# Mutational analysis of a nanobody designed against a MarR family regulator

The target was a MarR family transcriptional regulator from Candidatus Bathyarchaeota, or possibly one domain of it, with the sequence: MEDLRRNALWLILVETARSLPMYKHHKAYVRDSVLPEEPEVSAEDLAHRLEMPLGEALVILAELRDGGAD

The starting binder was a 125-residue nanobody (VHH): QVQLVESGGGSVQAGGSLRLSCAASGSLLSNYLMGWFRQAPGKEREGVAALLTKDSSAYYANSVKGRFTVSLDNAKNTVYLQMNSLKPEDTALYYCAAFEIDDPKDSIKIPQAYWGQGTQVTVSA

Predicted complex (target, then binder):
């Protein structure tokens, strides 16, 4: 079973998402305002709600749900 | 079951353009991270460009930003890589790949992965 965190296409997503102008603001909002009330929110819902690319939402959720470990 | 077939490789002078195609046969690909890797002789395989099939959003390695564009034609189940302003350093065997993505809840796993056989791109100085 392949681990997405080692996948080079996923790493491109991560690098790109972190370089987007609103990344820090979106991540803080999801961490502080969305996840506490909606722990099972989907990346698609976030992308639509915050008008951000789906890849940014996927990266943000993965980072926050992984607990920031590493 | 999905098969990926690349085409469109070839030889071009520096500054030229090529368009690679990756045709997917089989089921429709709706929840995939698709994209392109490349491998030059004696080097490790590297990611080039990625696309999420659900919303067609595109993502690029820094070395190709502004020169390459990845896109999806849903009607043809085909992902394209438009390569402009090609440099000799872009010479490589280019592979298409598709990785199923689950919504990240507690871990990120790839339940299904598909690879093409590759198409050669050669850029002369």
């Amino acid at each position: 079973m392949e681990d997405l965190r080692r996948n080079a296409l996923w790493l491109i997503l991560v690098e790109t998402a972190r370089s987007l102008p609103m990344y820090k603001h979106h991540k803080a909002y999801v961490r502080d305002s969305v996840l506490p009330e909606e722990p099972e929110v989907s990346a698609e819902d976030l992308a639509h709600r915050l008008e951000m690319p789906l890849g940014e939402a996927l990266v943000i959720l993965a980072e926050l749900r992984d607990g920031g470990a590493d | 079951q999905v098969q990926l077939v690349e085409s469109g490789g070839g030889s071009v002078q520096a500054g030229g353009s090529l368009r690679l195609s990756c045709a997917a046969s089989g089921s429709l690909l709706s929840n995939y991270l698709m994209g392109w890797f490349r491998q030059a002789p004696g080097k490790e395989r590297e990611g080039v460009a990625a696309l999420l099939t659900k919303d067609s959003s595109a993502y690029y390695a820094n070395s190709v930003k502004g020169r390459f564009t990845v896109s999806l034609d849903n009607a043809k189940n085909t992902v394209y890589l438009q390569m402009n302003s090609l440099k000799p350093e872009d010479t490589a065997l280019y592979y298409c790949a598709a990785f199923e993505i689950d919504d990240p809840k507690d871990s990120i796993k790839i339940p299904q992965a598909y690879w093409g056989q590759g198409t050669q791109v050669t850029v002369s100085a």

The site comprised helical leucines of the target (L4, L9, L13, L54, L58), its N-terminus and the acidic E15, E40 and E44. All three CDRs and part of the binder framework made contact. Numbering is sequential along each chain, and residues belong to the binder unless attributed to the target. All structures were predicted, and the binding outcomes were computed from them rather than measured.

## 1. Mutant A50->W

In the presence of A50->W, predicted binding appeared greatly diminished relative to the starting design. A50 in CDR2 had rested against target L9, probably leaving too little room for an indole ring. The mutant could not be placed reliably and was discarded.

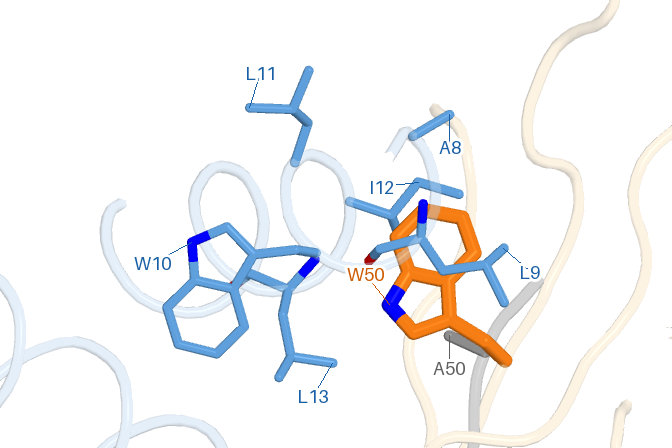
A50->W overlaid on the earlier pose near target L9, I12 and L13, with the old side chain gray, the new one orange and target residues blue. These views use one predicted model apiece and draw its polar contacts as dashes; a bond that most other predictions lack is treated as absent in the text.

## 2. Mutant I108->T

With I108->T, the modelled association seemed to improve. This CDR3 position exchanged contacts with target L4 and A62 for one with target R5, whose polar surroundings may suit a small hydroxyl-bearing residue. The mutation was carried forward.

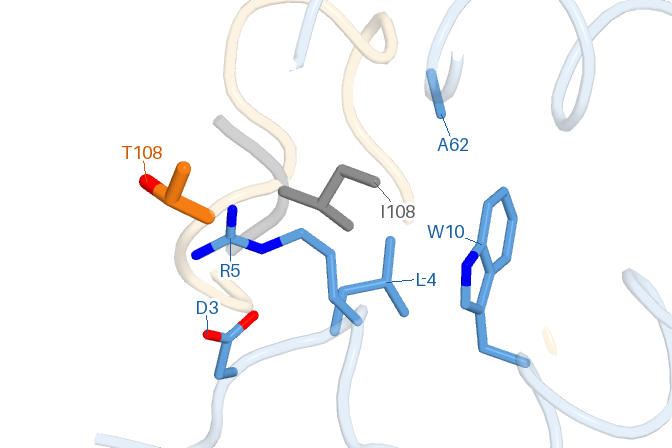
I108->T with target L4, R5 and A62.

## 3. Mutant L52->V, D103->A

Following L52->V and D103->A, the binder was predicted to bind more weakly than the best design so far. In CDR2, the shorter V52 kept target L54 and L58 but no longer reached target L13. In CDR3, A103 lost marginal contacts, and K105 lost its salt bridge to target E40. Either mutation could have been responsible, and neither was kept.

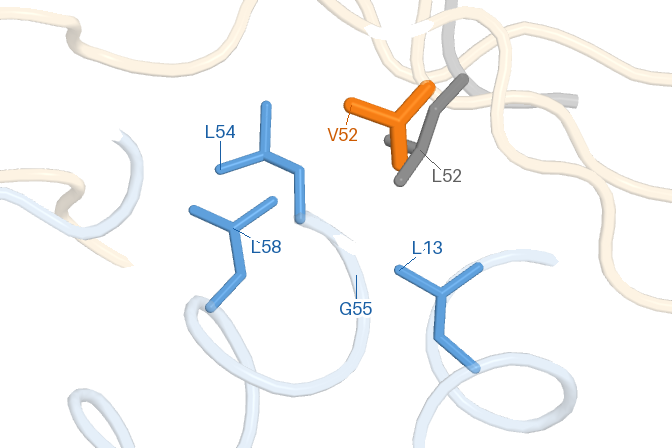
L52->V with target L13, L54 and L58.

## 4. Mutant L52->F, D106->G

In the presence of L52->F and D106->G, predicted binding appeared greatly enhanced. F52 lay against target L13, L54 and G55, where glycine's lack of a side chain may leave room for a ring. D106 had made no consistent contact, whereas G106 grazed the target around S42 and R65. D55 also gained a hydrogen bond to the target L54 backbone. This comparison did not separate the mutations, and both were retained.

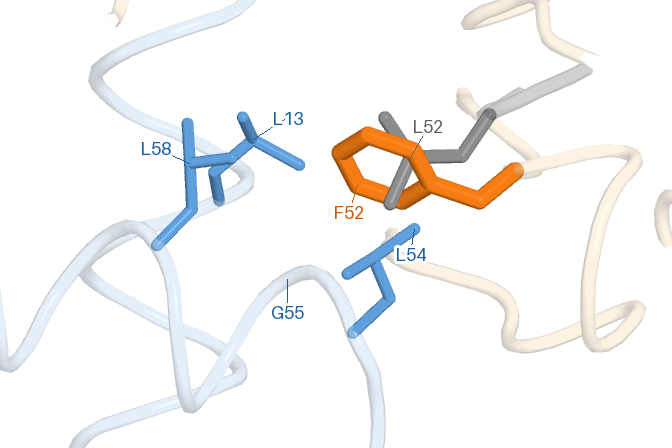
L52->F with target L13, L54, G55 and L58.

## 5. Mutant F52->A, D103->N

With F52->A and D103->N, the computed association seemed to deteriorate. Removing the ring cost contacts with target L13 and G55, leaving only target L54. N103 newly met target A43, apparently without compensating, and the pair was dropped.

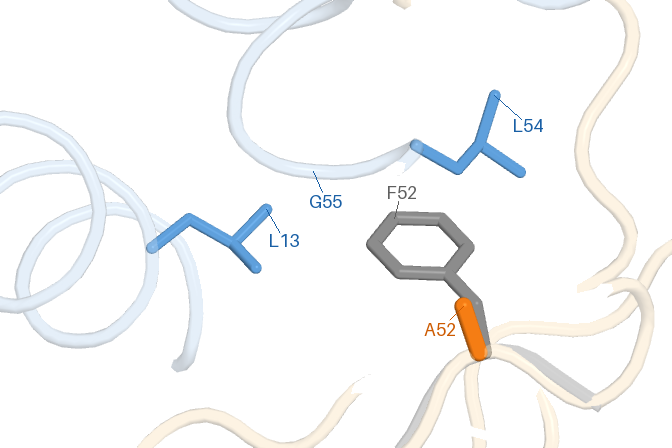
F52->A with target L13, L54 and G55.

## 6. Mutant D103->G, T108->N

Following D103->G and T108->N, the binder was expected to bind about as strongly as before. Neither residue at 103 engaged the target consistently. T108 had by then formed hydrogen bonds to target D3 and R5 and contacted target W10 and L58. N108 lost these but preserved the backbone hydrogen bond to target L4, suggesting that the main chain mattered more here. The mutations were not adopted.

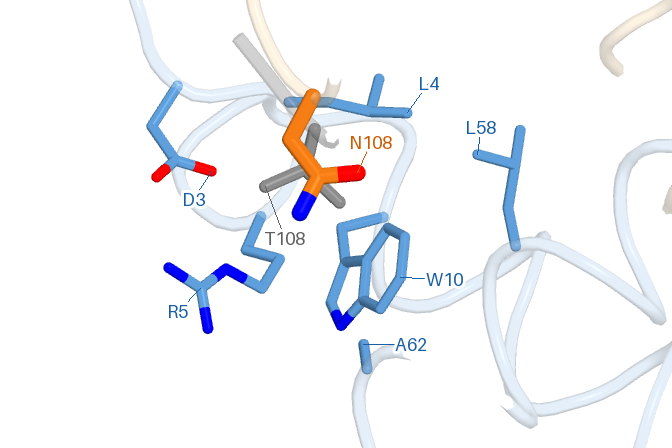
T108->N with target D3, L4, R5, W10 and L58.

## 7. Mutant F52->D, F99->Y

In the presence of F52->D and F99->Y, predicted binding appeared sharply diminished. D52 only brushed target L54, whereas Y99 in CDR3 kept target N7 and L9 and added a hydrogen bond to the former. Placing a charge among leucines was the likelier cause, although it was not isolated. Both mutations were discarded.

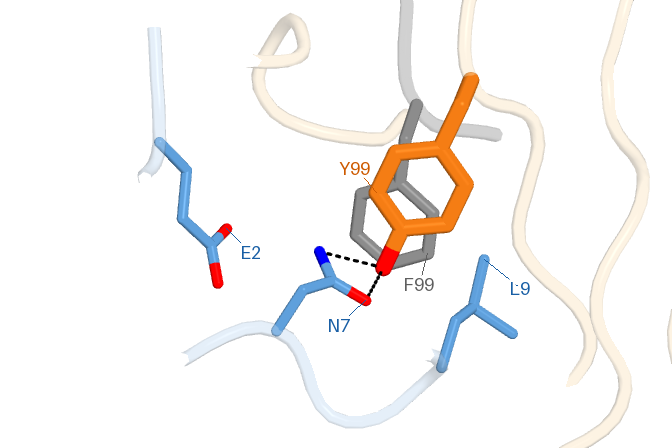
F99->Y with target E2, N7 and L9.

## 8. Mutant T53->V, P104->V

With T53->V and P104->V, the modelled association seemed to improve. Neither position, in CDR2 and CDR3 respectively, had persistent target contacts before or after, so direct interactions did not explain the result. Nearby contacts shifted, with T108 gaining side contact with target L4 and L33 losing target L4 and L13, perhaps through loop adjustment. This mutant became the best design so far.

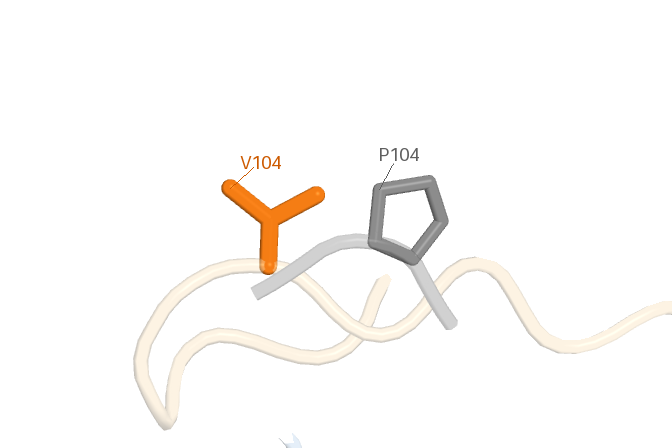
P104->V with the old binder overlaid on the new pose and no target residue close enough to draw.

## 9. Mutant F52->L, Y59->H

Following F52->L and Y59->H, the binder was predicted to bind much more weakly. Y59 in CDR2 had spanned target I12, L13, T16 and G55 and hydrogen-bonded to that glycine's backbone, but H59 reached only target L13. L52 also lost target G55, so both smaller residues covered less of this patch. Neither was retained.

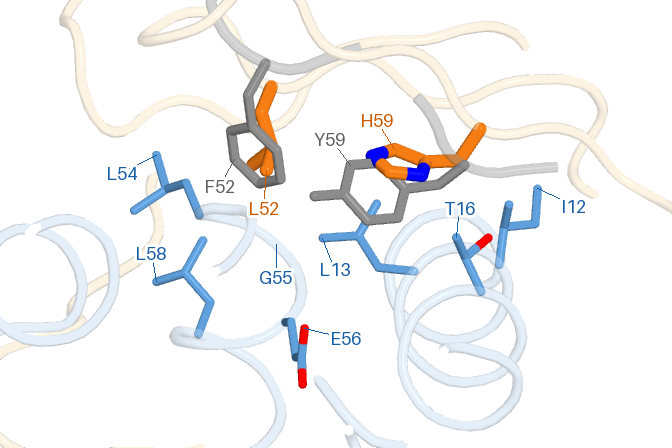
Y59->H and F52->L with target I12, L13, T16, L54 and G55.

## 10. Mutant K54->N, F99->S

In the presence of K54->N and F99->S, computed binding appeared greatly diminished. N54 in CDR2 lacked the salt bridge to target E44, while S99 hydrogen-bonded to target N7 but gave up hydrophobic contact with target L9. Both losses plausibly contributed, and the pair was rejected.

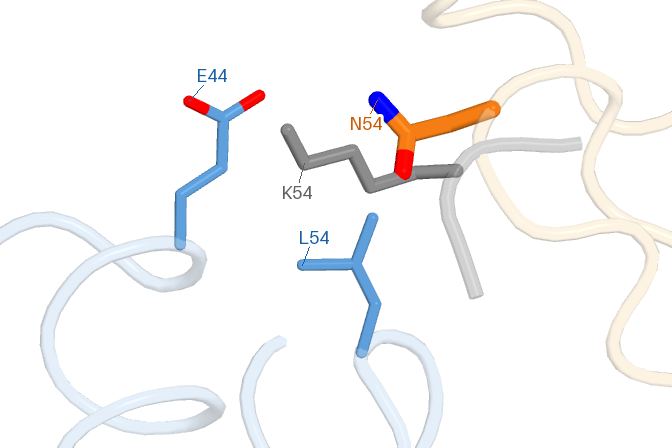
K54->N with target E44 and L54.

## 11. Mutant K105->G

With K105->G, the predicted association seemed to hold. Lysine and glycine alike made only glancing contact with target E40, suggesting that this CDR3 charge contributed little. K105 was left in place.

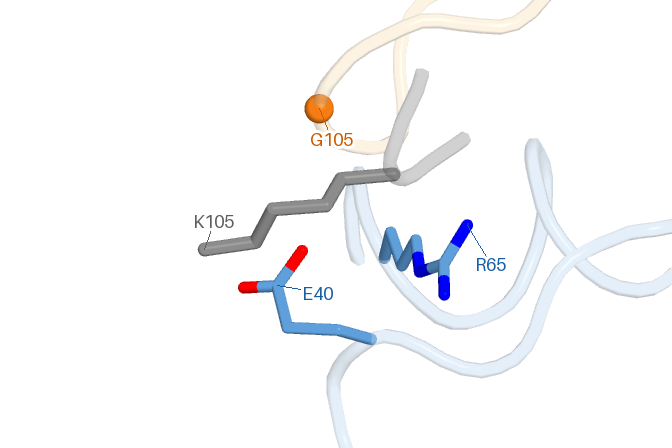
K105->G with target E40 and R65.

## 12. Mutant G35->P, S57->K

Following G35->P and S57->K, the binder was expected to bind far more weakly. G35 in CDR1 had just reached target L9, and S57 in CDR2 had adjoined target P53. Proline might distort the strand, or lysine crowd the interface, but no dependable complex was obtained to distinguish these explanations. Both were dropped.

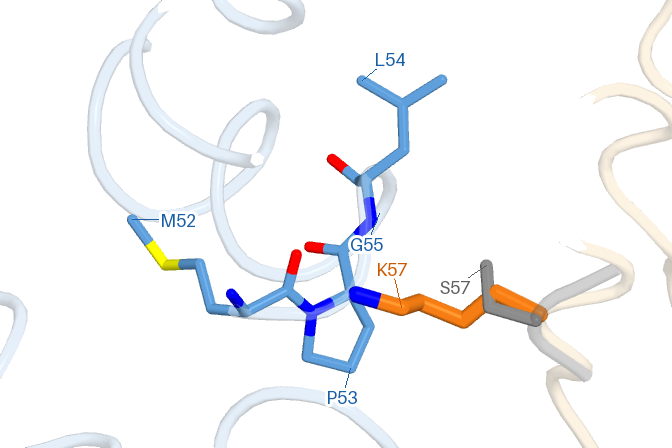
S57->K overlaid on the earlier pose near target M52, P53 and L54.

## 13. Mutant D55->L, I110->N

In the presence of D55->L and I110->N, predicted binding appeared severely diminished. Leucine's side chain could not replace the hydrogen bond from D55 to the target L54 backbone. Asparagine was also a polar substitute for I110, which had nestled among target E2, L4 and N7 in addition to pairing backbones with the first. The mutant's placement was uncertain, leaving both explanations tentative, and it was set aside.

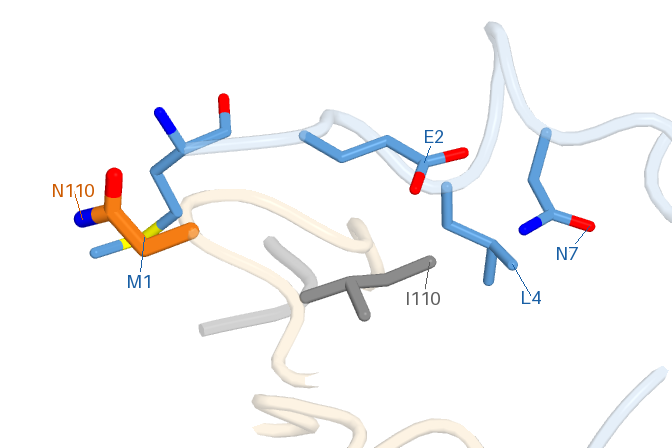
I110->N overlaid on the earlier pose near target M1, E2, L4 and N7.

## 14. Mutant F99->W

With F99->W, the modelled association seemed to deteriorate markedly. Tryptophan retained target L9 but lost target N7. So large an effect from a modest contact change suggested that the bulkier ring fitted poorly, and F99 was kept.

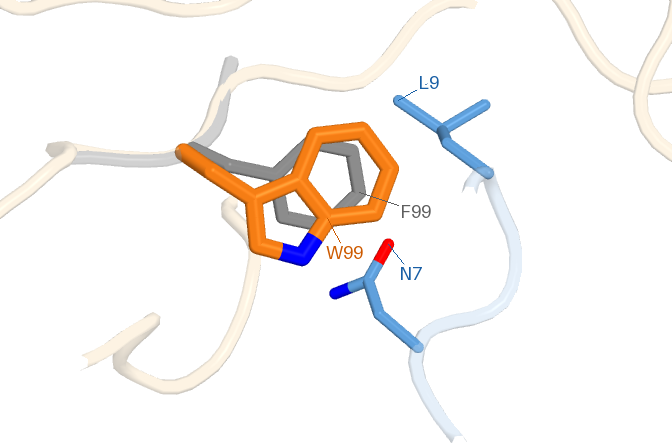
F99->W with target N7 and L9.

## 15. Mutant F52->L

Following F52->L alone, the binder was predicted to bind much more weakly. Leucine still met target L13, L54 and L58 but not G55, and neighbouring Y59 lost packing against target I12 and G55. This reversion isolated the value of phenylalanine, which may both fill the patch and support Y59. F52 was retained.

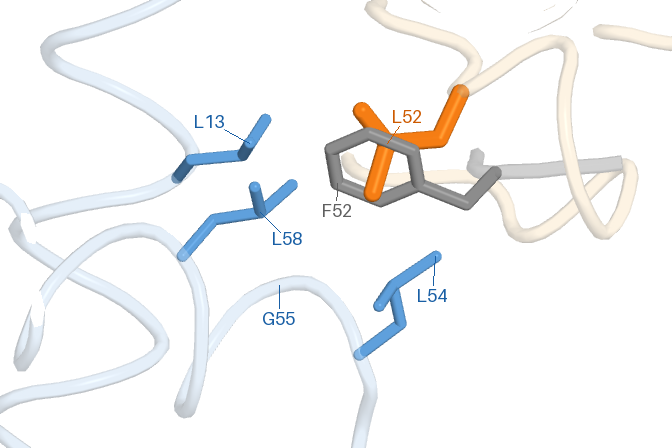
F52->L with target L13, L54, G55 and L58.

## 16. Mutant A50->L, K54->P

In the presence of A50->L and K54->P, computed binding appeared greatly diminished. L50 met target I12 and L13 instead of L9, which L33 also lost, consistent with crowding. P54 could not form the salt bridge to target E44. Their separate effects were unresolved, and neither was kept.

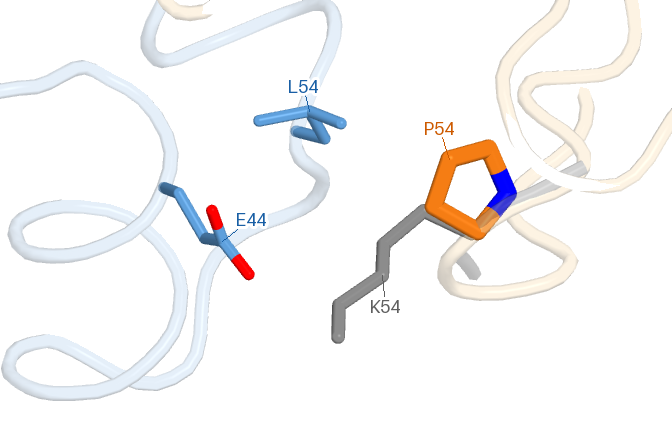
K54->P with target E44 and L54.

## 17. Mutant S57->A, K105->Q

With S57->A and K105->Q, the predicted association seemed to hold. A57 sat more loosely against target P53, and Q105 remained at the fringe of target E40. Both positions appeared peripheral, and the best design so far was unchanged.

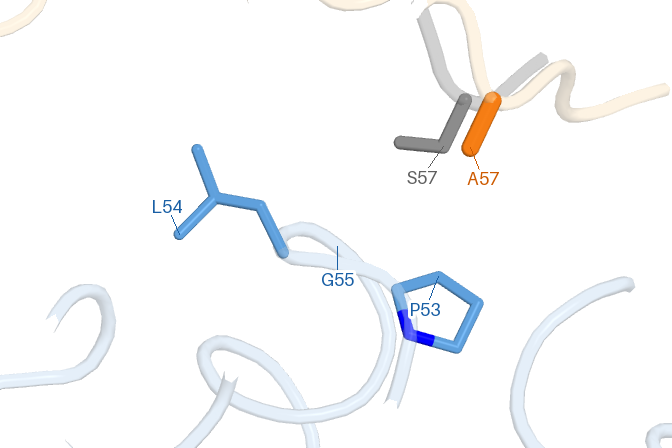
S57->A with target P53, L54 and G55.

## 18. Mutant G35->D, F52->L

Following G35->D and F52->L, the binder was expected to bind far more weakly. No trustworthy binding geometry emerged. A carboxylate near target L9 would probably be unfavourable, but F52->L alone had already caused a large decline, so the effect of D35 was unknown. The pair was rejected.

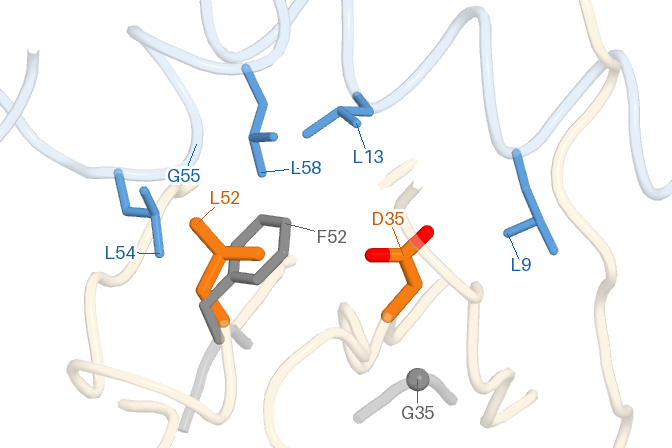
F52->L and G35->D with target L9, L13, L54, G55 and L58.

## 19. Mutant G35->W, I110->N

In the presence of G35->W and I110->N, predicted binding appeared greatly diminished. Tryptophan may have crowded target L9, and asparagine may have weakened hydrophobic contact with target L4. The complex was too uncertain to assign a cause, and both mutations were discarded.

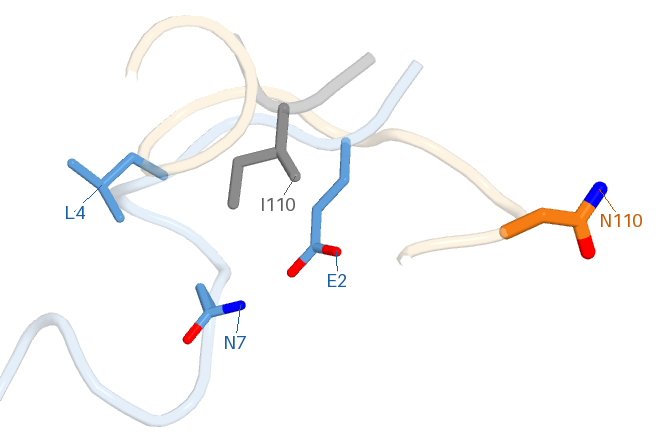
I110->N overlaid on the earlier pose near target E2, L4 and N7.

## Final design and interface preferences

The best design overall was mutant 8, carrying L52->F, T53->V, P104->V, D106->G and I108->T. Its interface was modelled with confidence, and its predicted binding was far stronger than that of the starting design.

Its sequence was: QVQLVESGGGSVQAGGSLRLSCAASGSLLSNYLMGWFRQAPGKEREGVAALFVKDSSAYYANSVKGRFTVSLDNAKNTVYLQMNSLKPEDTALYYCAAFEIDDVKGSTKIPQAYWGQGTQVTVSA

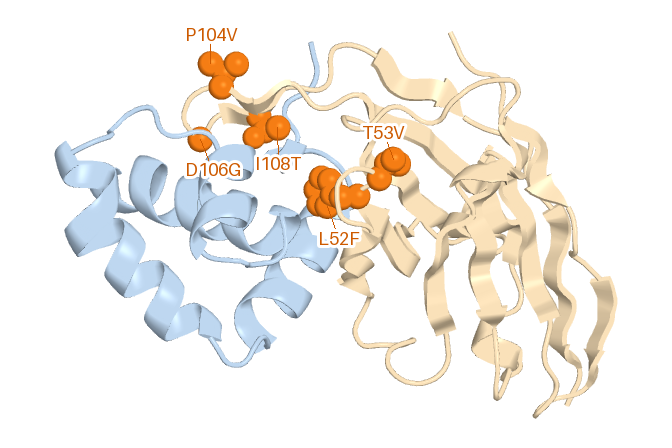
The final complex, with the target pale blue, the binder pale orange and side chains differing from the start as orange spheres.

The predictions favored aromatic CDR2 residues over target L13 and G55, most clearly F52, alongside Y59. They also favored phenylalanine over tryptophan at 99 against target N7 and L9, a small residue at 50, and threonine over isoleucine at 108, where the backbone paired with target L4. Evidence from double mutants supported, less firmly, glycine at 35, lysine at 54 opposite target E44, a hydrogen-bonding aspartate at 55 and hydrophobic I110 along the target's N-terminus. Position 105 tolerated change, as did 57 when kept small. The changes to avoid, on these predictions, were added bulk around target L9 and smaller or charged replacements for the aromatic residues at the interface.